# Mutating a minibinder against a thiamine pyrophosphate enzyme domain

The starting design was a helical, 93-residue minibinder that lay across a largely nonpolar face of its target, the thiamine pyrophosphate enzyme N-terminal TPP-binding domain-containing protein from Candidatus Gottesmanbacteria bacterium.

Target sequence: MKKSLYQQFKAEGFNFFIGVPCSGLKDFIKEAQDDRDNIYIPVPREDTAVAIAVGSYFTGKKPLVFMQNSGLGNVVNITTSLLQPYRIPIHFLISVRKKPFEHEFMYKITKKLIKVLGWYNNIFLIEAKDD

Starting binder: DEERNRKETLKNPRFRKHFLEVAREVVRDYPDSSSPGDASDAADVALGVILVVARNSDSDEFNRTALDILEELKEKVGDSEEIERAMEALRRR

Predicted structure:
Amino acid sequence: MKKSLYQQFKAEGFNFFIGVPCSGLKDFIKEAQDDRDNIYIPVPREDTAVAIAVGSYFTGKKPLVFMQNSGLGNVVNITTSLLQPYRIPIHFLISVRKKPFEHEFMYKITKKLIKVLGWYNNIFLIEAKDD
Amino acid sequence: DEERNRKETLKNPRFRKHFLEVAREVVRDYPDSSSPGDASDAADVALGVILVVARNSDSDEFNRTALDILEELKEKVGDSEEIERAMEALRRR
């Protein structure tokens, strides 16, 4: 049987899953919630998720921060003031949403914003299915 | 190189001061409700972060600041053996 997205990350050694839940990641989130071997923490803001992930990294965990691409705006300050200056390698799982209309502009700039933030080698993008 | 950078960053006073400021904001923004992820408790991770950073500091000001943050966390999530152990370790320094 083919491994799910969650099982692929688990097999790569990710053991600390923190982020803002979103519908584009619902299957991933359900598996992370149900797996008692690893840590799953939902938080209300993306920058809080990054801060806790940094802490977990320094205690020896391998964190994966999850969010919708619209949350990238909330992590600009912590990326530029904490992650980049100290070269902290936090990995991200980002659900990319194209629809409805309100998301079209952010969809267009998502890859540009990731490049500006310098996250090129630590980002996993997944396209959200339409509802 | 990643492991070297991780260790060198923990010893950097500029990083430690900055991350204590971040840790304080995390504690202030942390929800008051009981955590659904108790086995993976975010409070325990934030506590571990403060302890790891504190282990690499001999500054009285840093240790006092870390103790203040831990007291604020304790008020939000309640007593735990981990929080009390961390506070005791900081007071010994």
């Amino acid at each position: 049987m083919k491994k799910s997205l969650y099982q692929q990350f688990k097999a790569e050694g990710f053991n600390f899953f923190i982020g803002v839940p979103c519908s584009g990641l619902k299957d991933f989130i359900k598996e992370a919630q149900d797996d008692r071997d690893n840590i799953y923490i939902p938080v209300p803001r993306e920058d809080t998720a990054v801060a806790i992930a940094v802490g977990s990294y320094f205690t020896g965990k391998k964190p994966l921060v999850f969010m919708q691409n619209s949350g990238l705006g909330n992590v600009v300050n912590i990326t530029t003031s904490l992650l980049q200056p100290y070269r902290i390698p936090i990995h991200f799982l980002i659900s990319v949403r194209k629809k409805p209309f309100e998301h079209e502009f952010m969809y267009k700039i998502t890859k540009k914003l990731i490049k500006v933030l310098g996250w090129y080698n630590n980002i996993f993008l997944i396209e959200a299915k339409d509802d | 190189d990643e492991e070297r950078n991780r260790k060198e960053t923990l010893k950097n006073p500029r990083f430690r001061k900055h991350f204590l400021e971040v840790a304080r904001e995390v504690v202030r923004d942390y929800p008051d409700s009981s955590s659904p992820g108790d086995a993976s408790d975010a409070a325990d991770v934030a506590l571990g972060v403060i302890l790891v950073v504190a282990r690499n500091s001999d500054s009285d000001e840093f240790n006092r600041t870390a103790l203040d943050i831990l007291e604020e966390l304790k008020e939000k999530v309640g007593d735990s053996e981990e929080i009390e152990r961390a506070m005791e370790a900081l007071r010994r320094r």

The binder's first helix sat against target Tyr57, Phe58 and Tyr86. Its second ran from target Leu82 to Ala51 and Ile52, and its third reached target Phe16, Ile52 and Gly55.

All structures and binding outcomes here were computed, not measured. Mutations always refer to the binder, and each variant was compared with its parent, the best design up to that point.

## Phe19Val, Ala42Trp and Val49Ile

Phe19 rested on target Val54, Gly55 and Leu82, Ala42 grazed target Ile41 and Ile52, and Val49 lay over target Gly55. Predicted binding was reduced. Trp42 met target Ile41 and Ile49 stayed on Gly55, but Val19 had no stable partner, perhaps being too short to reach.

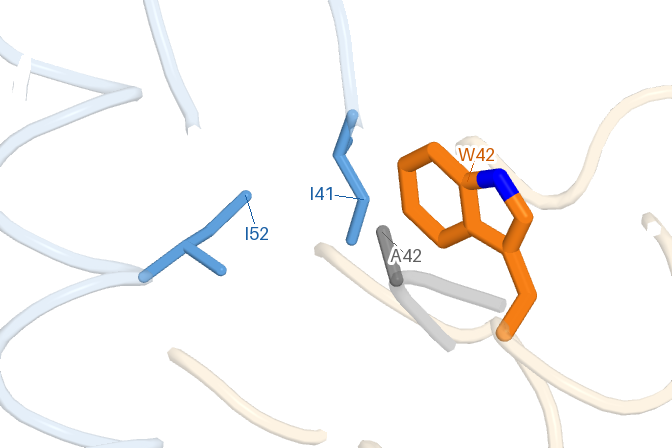
Ala42Trp near target Ile41 and Ile52, with the old side chain gray, the new one orange and target residues blue. Only one of the repeated predictions is pictured each time, with dashes for its possible hydrogen bonds; the text counts only contacts that most of the models share.

## Glu2Trp, Arg6Tyr and Phe15Leu

Glu2 touched target Tyr57 and Pro89, and Phe15 sat among target Phe58, Leu82 and Tyr86. Arg6 lay against target Tyr57 and Phe58 and hydrogen-bonded to the Tyr57 backbone. The variant severely underperformed in silico, with no reliable binding mode. Losing the arginine's hydrogen bond or the phenylalanine's ring could have contributed.

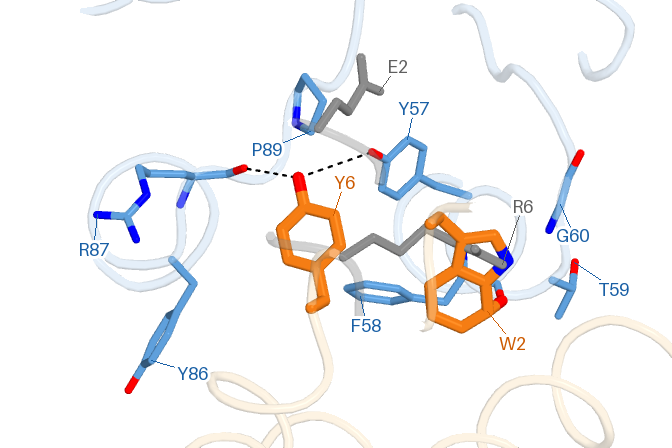
Arg6Tyr and Glu2Trp beside target Tyr57, Phe58, Tyr86 and Pro89.

## Arg6Tyr and Val45Leu

The same mutation of Arg6 was paired with one at Val45, which contacted target Phe16 and Ile52. Predicted binding again fell sharply, and the binder could not be placed with confidence. Tyrosine may be unable to mimic arginine's flexible reach to the backbone, though the longer Leu45 could also have interfered.

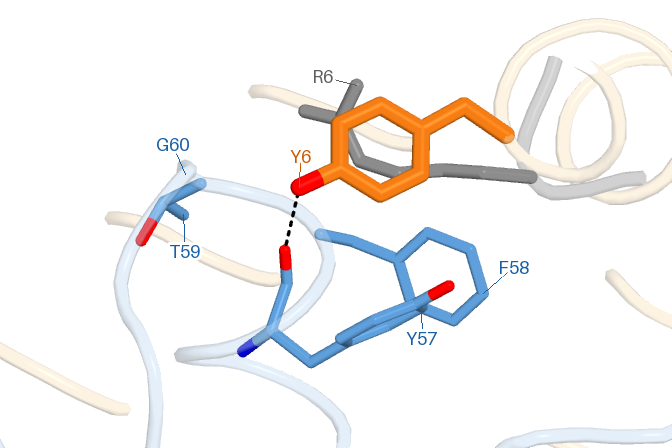
Arg6Tyr near target Tyr57, Phe58 and Thr59.

## Glu2Phe and Arg6Ile

Both charged residues beside target Tyr57 became hydrophobic. This variant fell far below the parent in silico, and its position on the target was uncertain. An isoleucine side chain cannot donate a hydrogen bond, which offered one possible explanation.

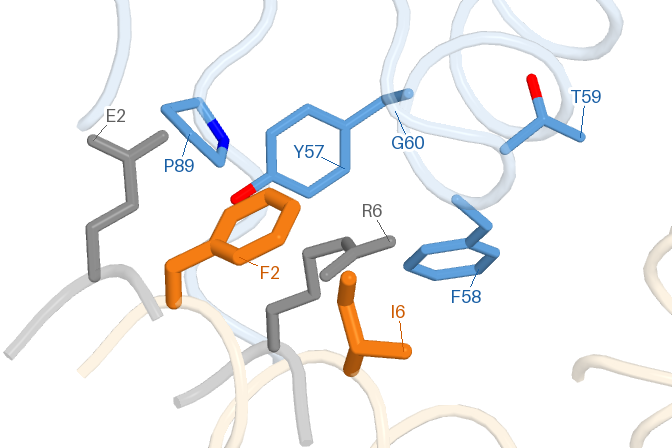
Arg6Ile and Glu2Phe near target Tyr57, Phe58 and Pro89.

## Glu2Leu, Phe15Tyr and Gly48Ser

Glu2 bordered target Tyr57 and Pro89, Phe15 occupied the patch around target Phe58, and Gly48 just brushed target Thr59. Predicted binding was greatly reduced, with no dependable model of the complex. A hydroxyl at position 15 may have been costly to bury, or Ser48 may have lacked room.

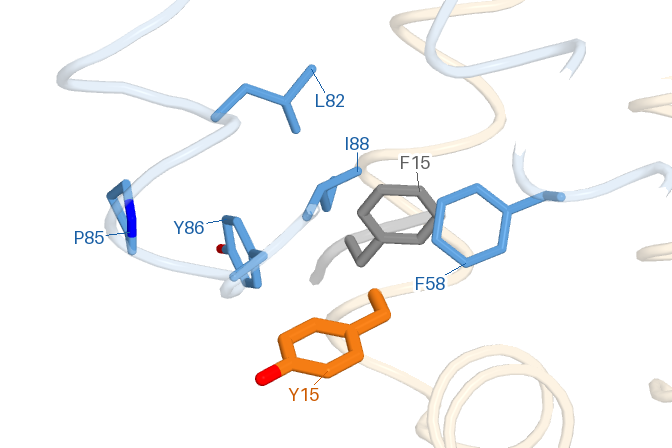
Phe15Tyr among target Phe58, Leu82, Tyr86 and Ile88.

## Arg6Asp, Leu10Ser and Phe15Gln

Arg6, Leu10 and Phe15 all leaned on target Phe58. Their replacement led to a steep drop in predicted binding and left the docking unresolved. These smaller, polar side chains probably removed much of the nonpolar cover over that ring.

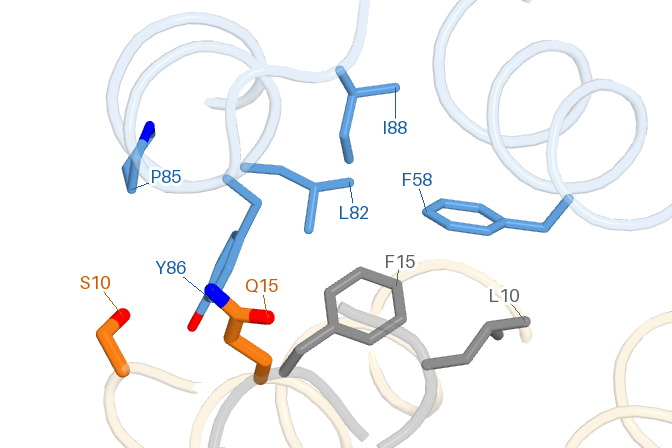
Phe15Gln and Leu10Ser near target Phe58, Leu82 and Tyr86, with the variant overlaid on the parent's pose.

## Glu2Arg and Phe19Met

Glu2, next to target Tyr57 and Pro89, had its charge reversed, while Phe19, over target Val54, Gly55 and Leu82, became a flexible chain. The variant underperformed in silico. Arg2 kept only target Pro89, and Met19 retained Val54 and Leu82 without Gly55. Thinner packing at either site may have mattered.

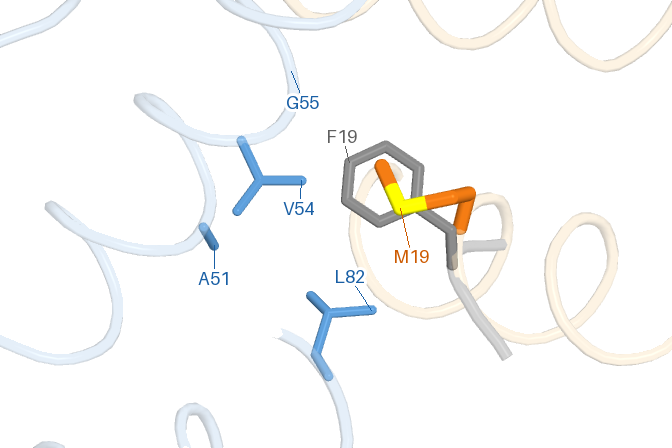
Phe19Met beside target Val54, Gly55 and Leu82.

## Thr9Leu, Phe19Leu and Ser40Gln

Thr9 touched target Phe58 and Tyr86, Phe19 covered target Val54, Gly55 and Leu82, and Ser40 had no steady partner. Predicted binding was improved, and this variant became the parent.

Leu9 kept the threonine's partners, Leu19 shifted to target Phe58, and Gln40 stayed off the interface. Binder Phe15, His18 and Val26 gained target Ile88, Tyr86 and Ala51, respectively. Binder Glu2 left target Pro89, and binder Asn5 lost its hydrogen bonds to the backbone of target Tyr86 and Arg87. Better nonpolar packing around Phe58 plausibly outweighed these losses, although neither leucine was tested alone.

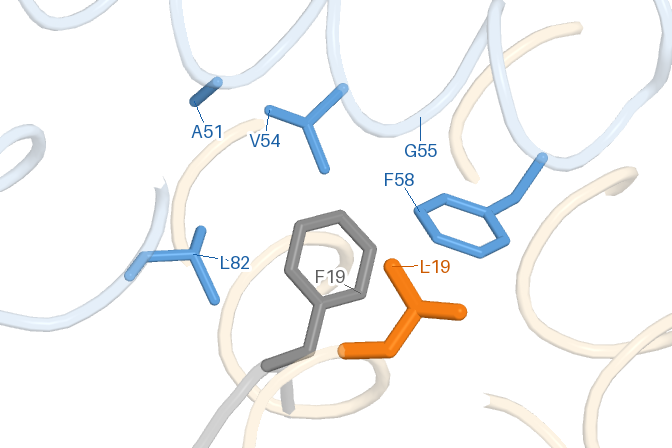
Phe19Leu near target Val54, Gly55, Phe58 and Leu82.

## Tyr30Trp and Val45Ile

Tyr30, in a loop, touched target Val43, while Val45 now nestled among target Phe16, Ile52, Gly55 and Ser56. The pair reduced predicted binding. Trp30 moved to target Ile41 and Ile52, Ile45 lost Ile52, and binder Val26 lost target Ala51. The larger side chains may have disturbed a close fit.

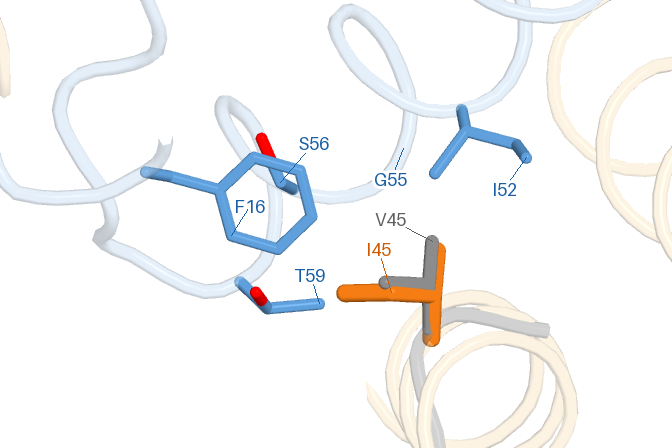
Val45Ile among target Phe16, Ile52, Gly55 and Ser56.

## Glu2Asp, Phe15Tyr and Asp41Leu

In this parent, Glu2 only skimmed target Tyr57, Phe15 contacted target Phe58, Tyr86 and Ile88, and Asp41 lay on target Ile39 and Ile41. The variant underperformed heavily in silico and yielded no trustworthy placement. Its recurring Tyr15 was a suspect, but the other mutations could not be excluded.

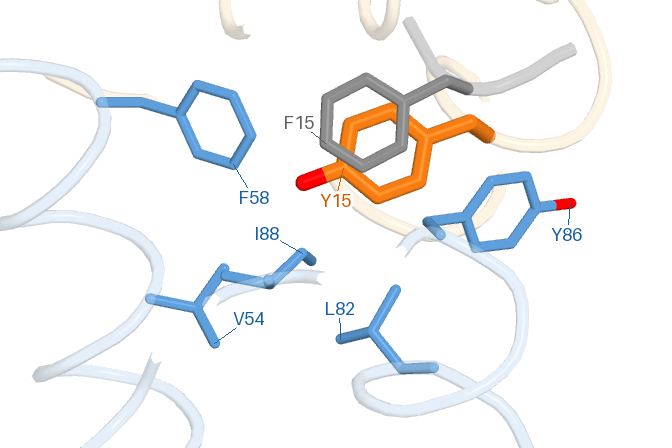
Phe15Tyr near target Phe58, Leu82, Tyr86 and Ile88.

## Glu2Trp, Leu9Ala and Gly48Tyr

Leu9 was seated on target Phe58 and Tyr86, whereas Glu2 and Gly48 made glancing contact with target Tyr57 and Thr59, respectively. Predicted binding was much reduced, and no clear pose emerged. Alanine may have left a gap over the aromatic rings, and tyrosine may have crowded the space glycine left open.

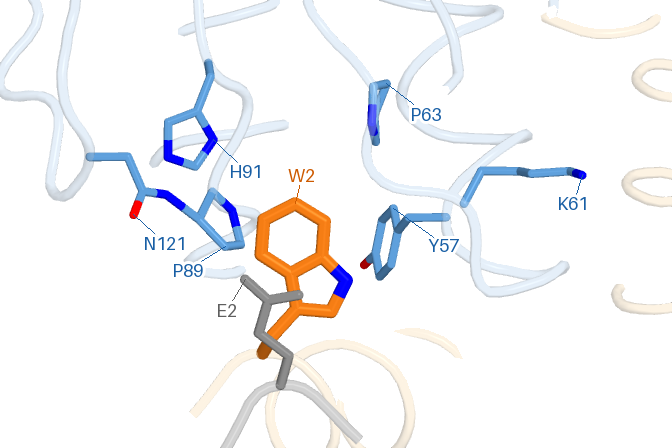
Glu2Trp near target Tyr57, Lys61 and Pro89.

## Val26Gln and Val52Leu

Val26 rested against target Ala51 and Ile52, and Val52 against target Thr59. The result was a large reduction in predicted binding. Gln26 hydrogen-bonded to target Thr48 in place of the valine's packing, and Leu52 reached target Phe58. The new bond may have been poor compensation, since a polar group must shed water to form one.

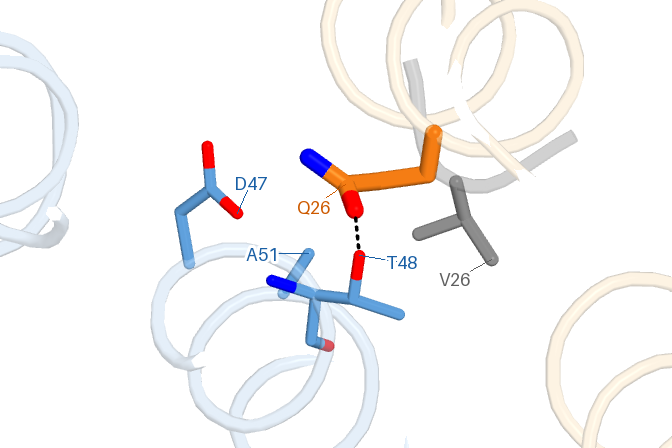
Val26Gln near target Asp47, Thr48 and Ala51, with the parent binder overlaid on the new pose.

## Glu2His and Ala42Phe

Both original residues made only faint contact, Glu2 with target Tyr57 and Ala42 with target Ile41 and Ile52. The variant underperformed its parent in silico. His2 hydrogen-bonded to target Tyr57 and lay against it and Pro89, while Phe42 met Ile52. However, binder His18 lost target Tyr86 and binder Val45 lost target Ile52, suggesting that the gains displaced existing packing.

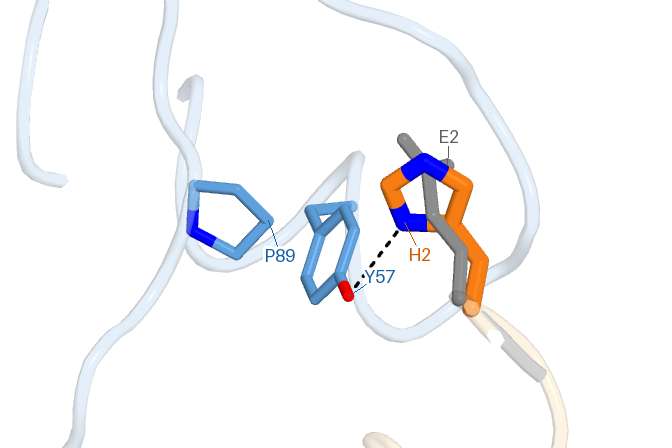
Glu2His beside target Tyr57 and Pro89.

## Asp32Glu, Asp38Asn and Ala42Val

Asp32 had no lasting target contact, Asp38 touched target Pro42, and Ala42 barely reached target Ile41 and Ile52. This variant outperformed the parent in silico and replaced it.

Glu32 remained free, Asn38 settled on target Ile41, and Val42 engaged both isoleucines. Valine seemed to fill a space that alanine left open, whereas the aromatics tried there had each met only one isoleucine. Removing the charge at position 38 may also have helped.

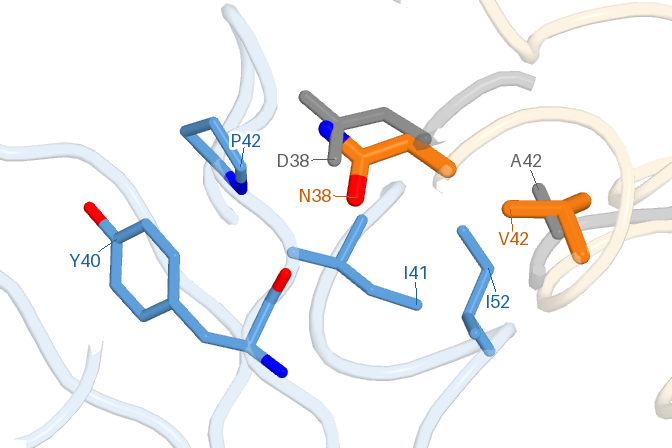
Asp38Asn and Ala42Val near target Tyr40, Ile41, Pro42 and Ile52.

## Ser34Leu and Ala46Trp

Neither Ser34, in the loop, nor Ala46, in the third helix, touched the target consistently. Predicted binding was improved, and both mutations were carried forward.

Trp46 spread over target Ala51, Ile52 and Gly55, while Leu34 lightly brushed target Ile41, Pro42 and Val43. Binder Val26 lost target Ala51, and binder Tyr30 lost target Val43. Small residues leave a helix surface open to a broad ring, so the tryptophan was the likelier contributor, though it was not isolated.

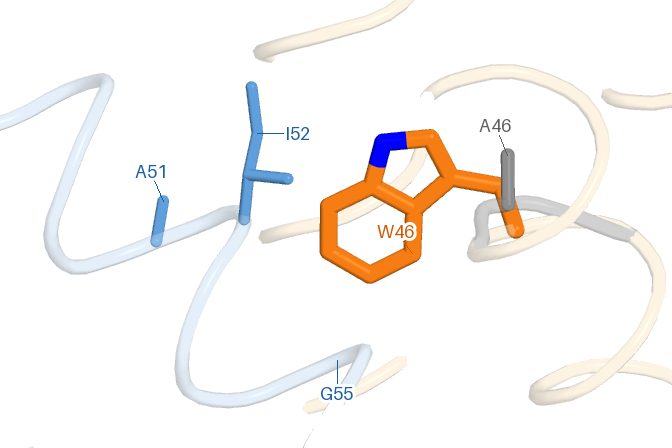
Ala46Trp beside target Ala51, Ile52 and Gly55.

## Phe15Tyr, Asp41Thr and Val52Glu

Phe15 contacted target Phe58, Tyr86 and Ile88, Asp41 touched target Ile39, and Val52 grazed target Phe58. Predicted binding dropped steeply. Tyr15 added target Leu82 and Thr41 added target Ile41, but Glu52 had no stable partner. Binder Val42 lost target Ile41, and binder Trp46 lost target Ile52. A hydroxyl or charge near nonpolar surfaces may have unsettled the fit.

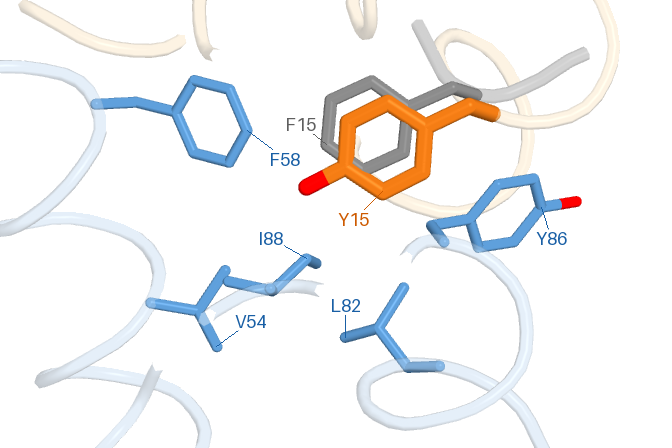
Phe15Tyr among target Phe58, Leu82, Tyr86 and Ile88.

## Phe15Trp and Val45Ser

Phe15, in its aromatic patch, was enlarged, while Val45, among target Phe16, Ile52, Gly55 and Ser56, became small and polar. The variant underperformed by a wide margin in silico. Trp15 kept its partners and added target Leu82, but Ser45 only skimmed its surroundings. Binder Val26 traded target Ile52 for Ala51, and binder Val22 lost Ala51. An underfilled site at 45, a shift caused by Trp15, or both could explain the decline.

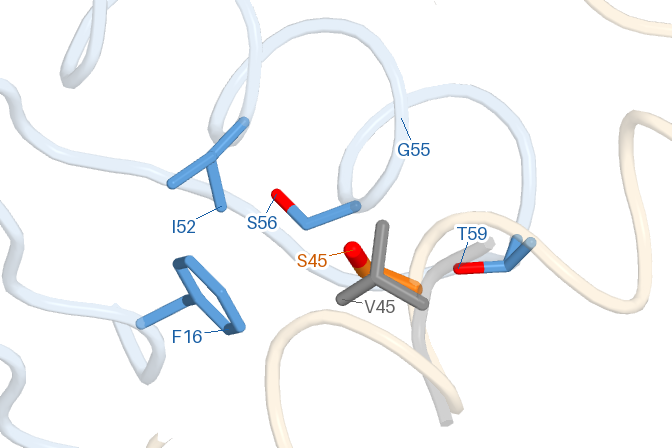
Val45Ser near target Phe16, Ile52, Gly55, Ser56 and Thr59.

## The final design and the target's preferences

The best design was the Ser34Leu and Ala46Trp variant, which also carried Thr9Leu, Phe19Leu, Asp32Glu, Asp38Asn, Ser40Gln and Ala42Val. It far outperformed the start in silico, and its interface was predicted with confidence.

Final binder: DEERNRKELLKNPRFRKHLLEVAREVVRDYPESLSPGNAQDVADVWLGVILVVARNSDSDEFNRTALDILEELKEKVGDSEEIERAMEALRRR

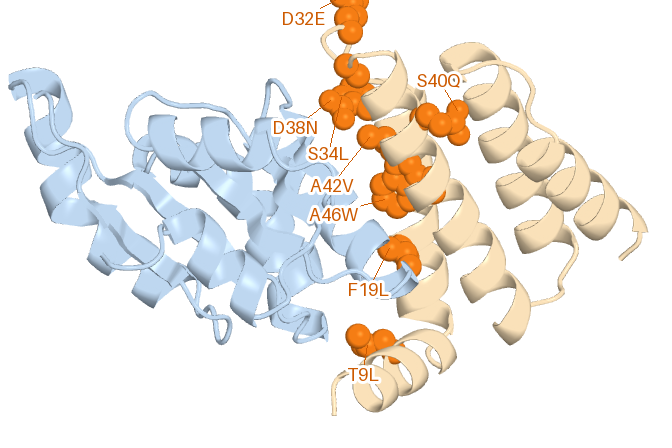
The final complex, with the target pale blue, the binder pale orange and side chains that differ from the start as orange spheres.

Because mutations came in groups, preferences at single positions remained inferences. Around target Phe58 and Tyr86, the predictions favored leucines at binder positions 9, 10 and 19, with phenylalanine at 15. Around target Ala51, Ile52 and Gly55, they favored compact valines at binder positions 22, 26, 42, 45 and 49, with a broad tryptophan at 46. Binder Arg6 and Asn38 supplied hydrogen bonds to the backbone of target Tyr57 and Tyr40, respectively.

The predictions argued against replacing binder Arg6 or Phe15, since every variant that did so fared far worse. They also disfavored aromatics at binder position 42, resizing Val45, adding a side chain at Gly48, and placing polar groups at 26 or 52. No variant that changed Glu2 improved on its parent. Overall, they favored closely fitted nonpolar side chains that filled open space while preserving most of the neighboring packing.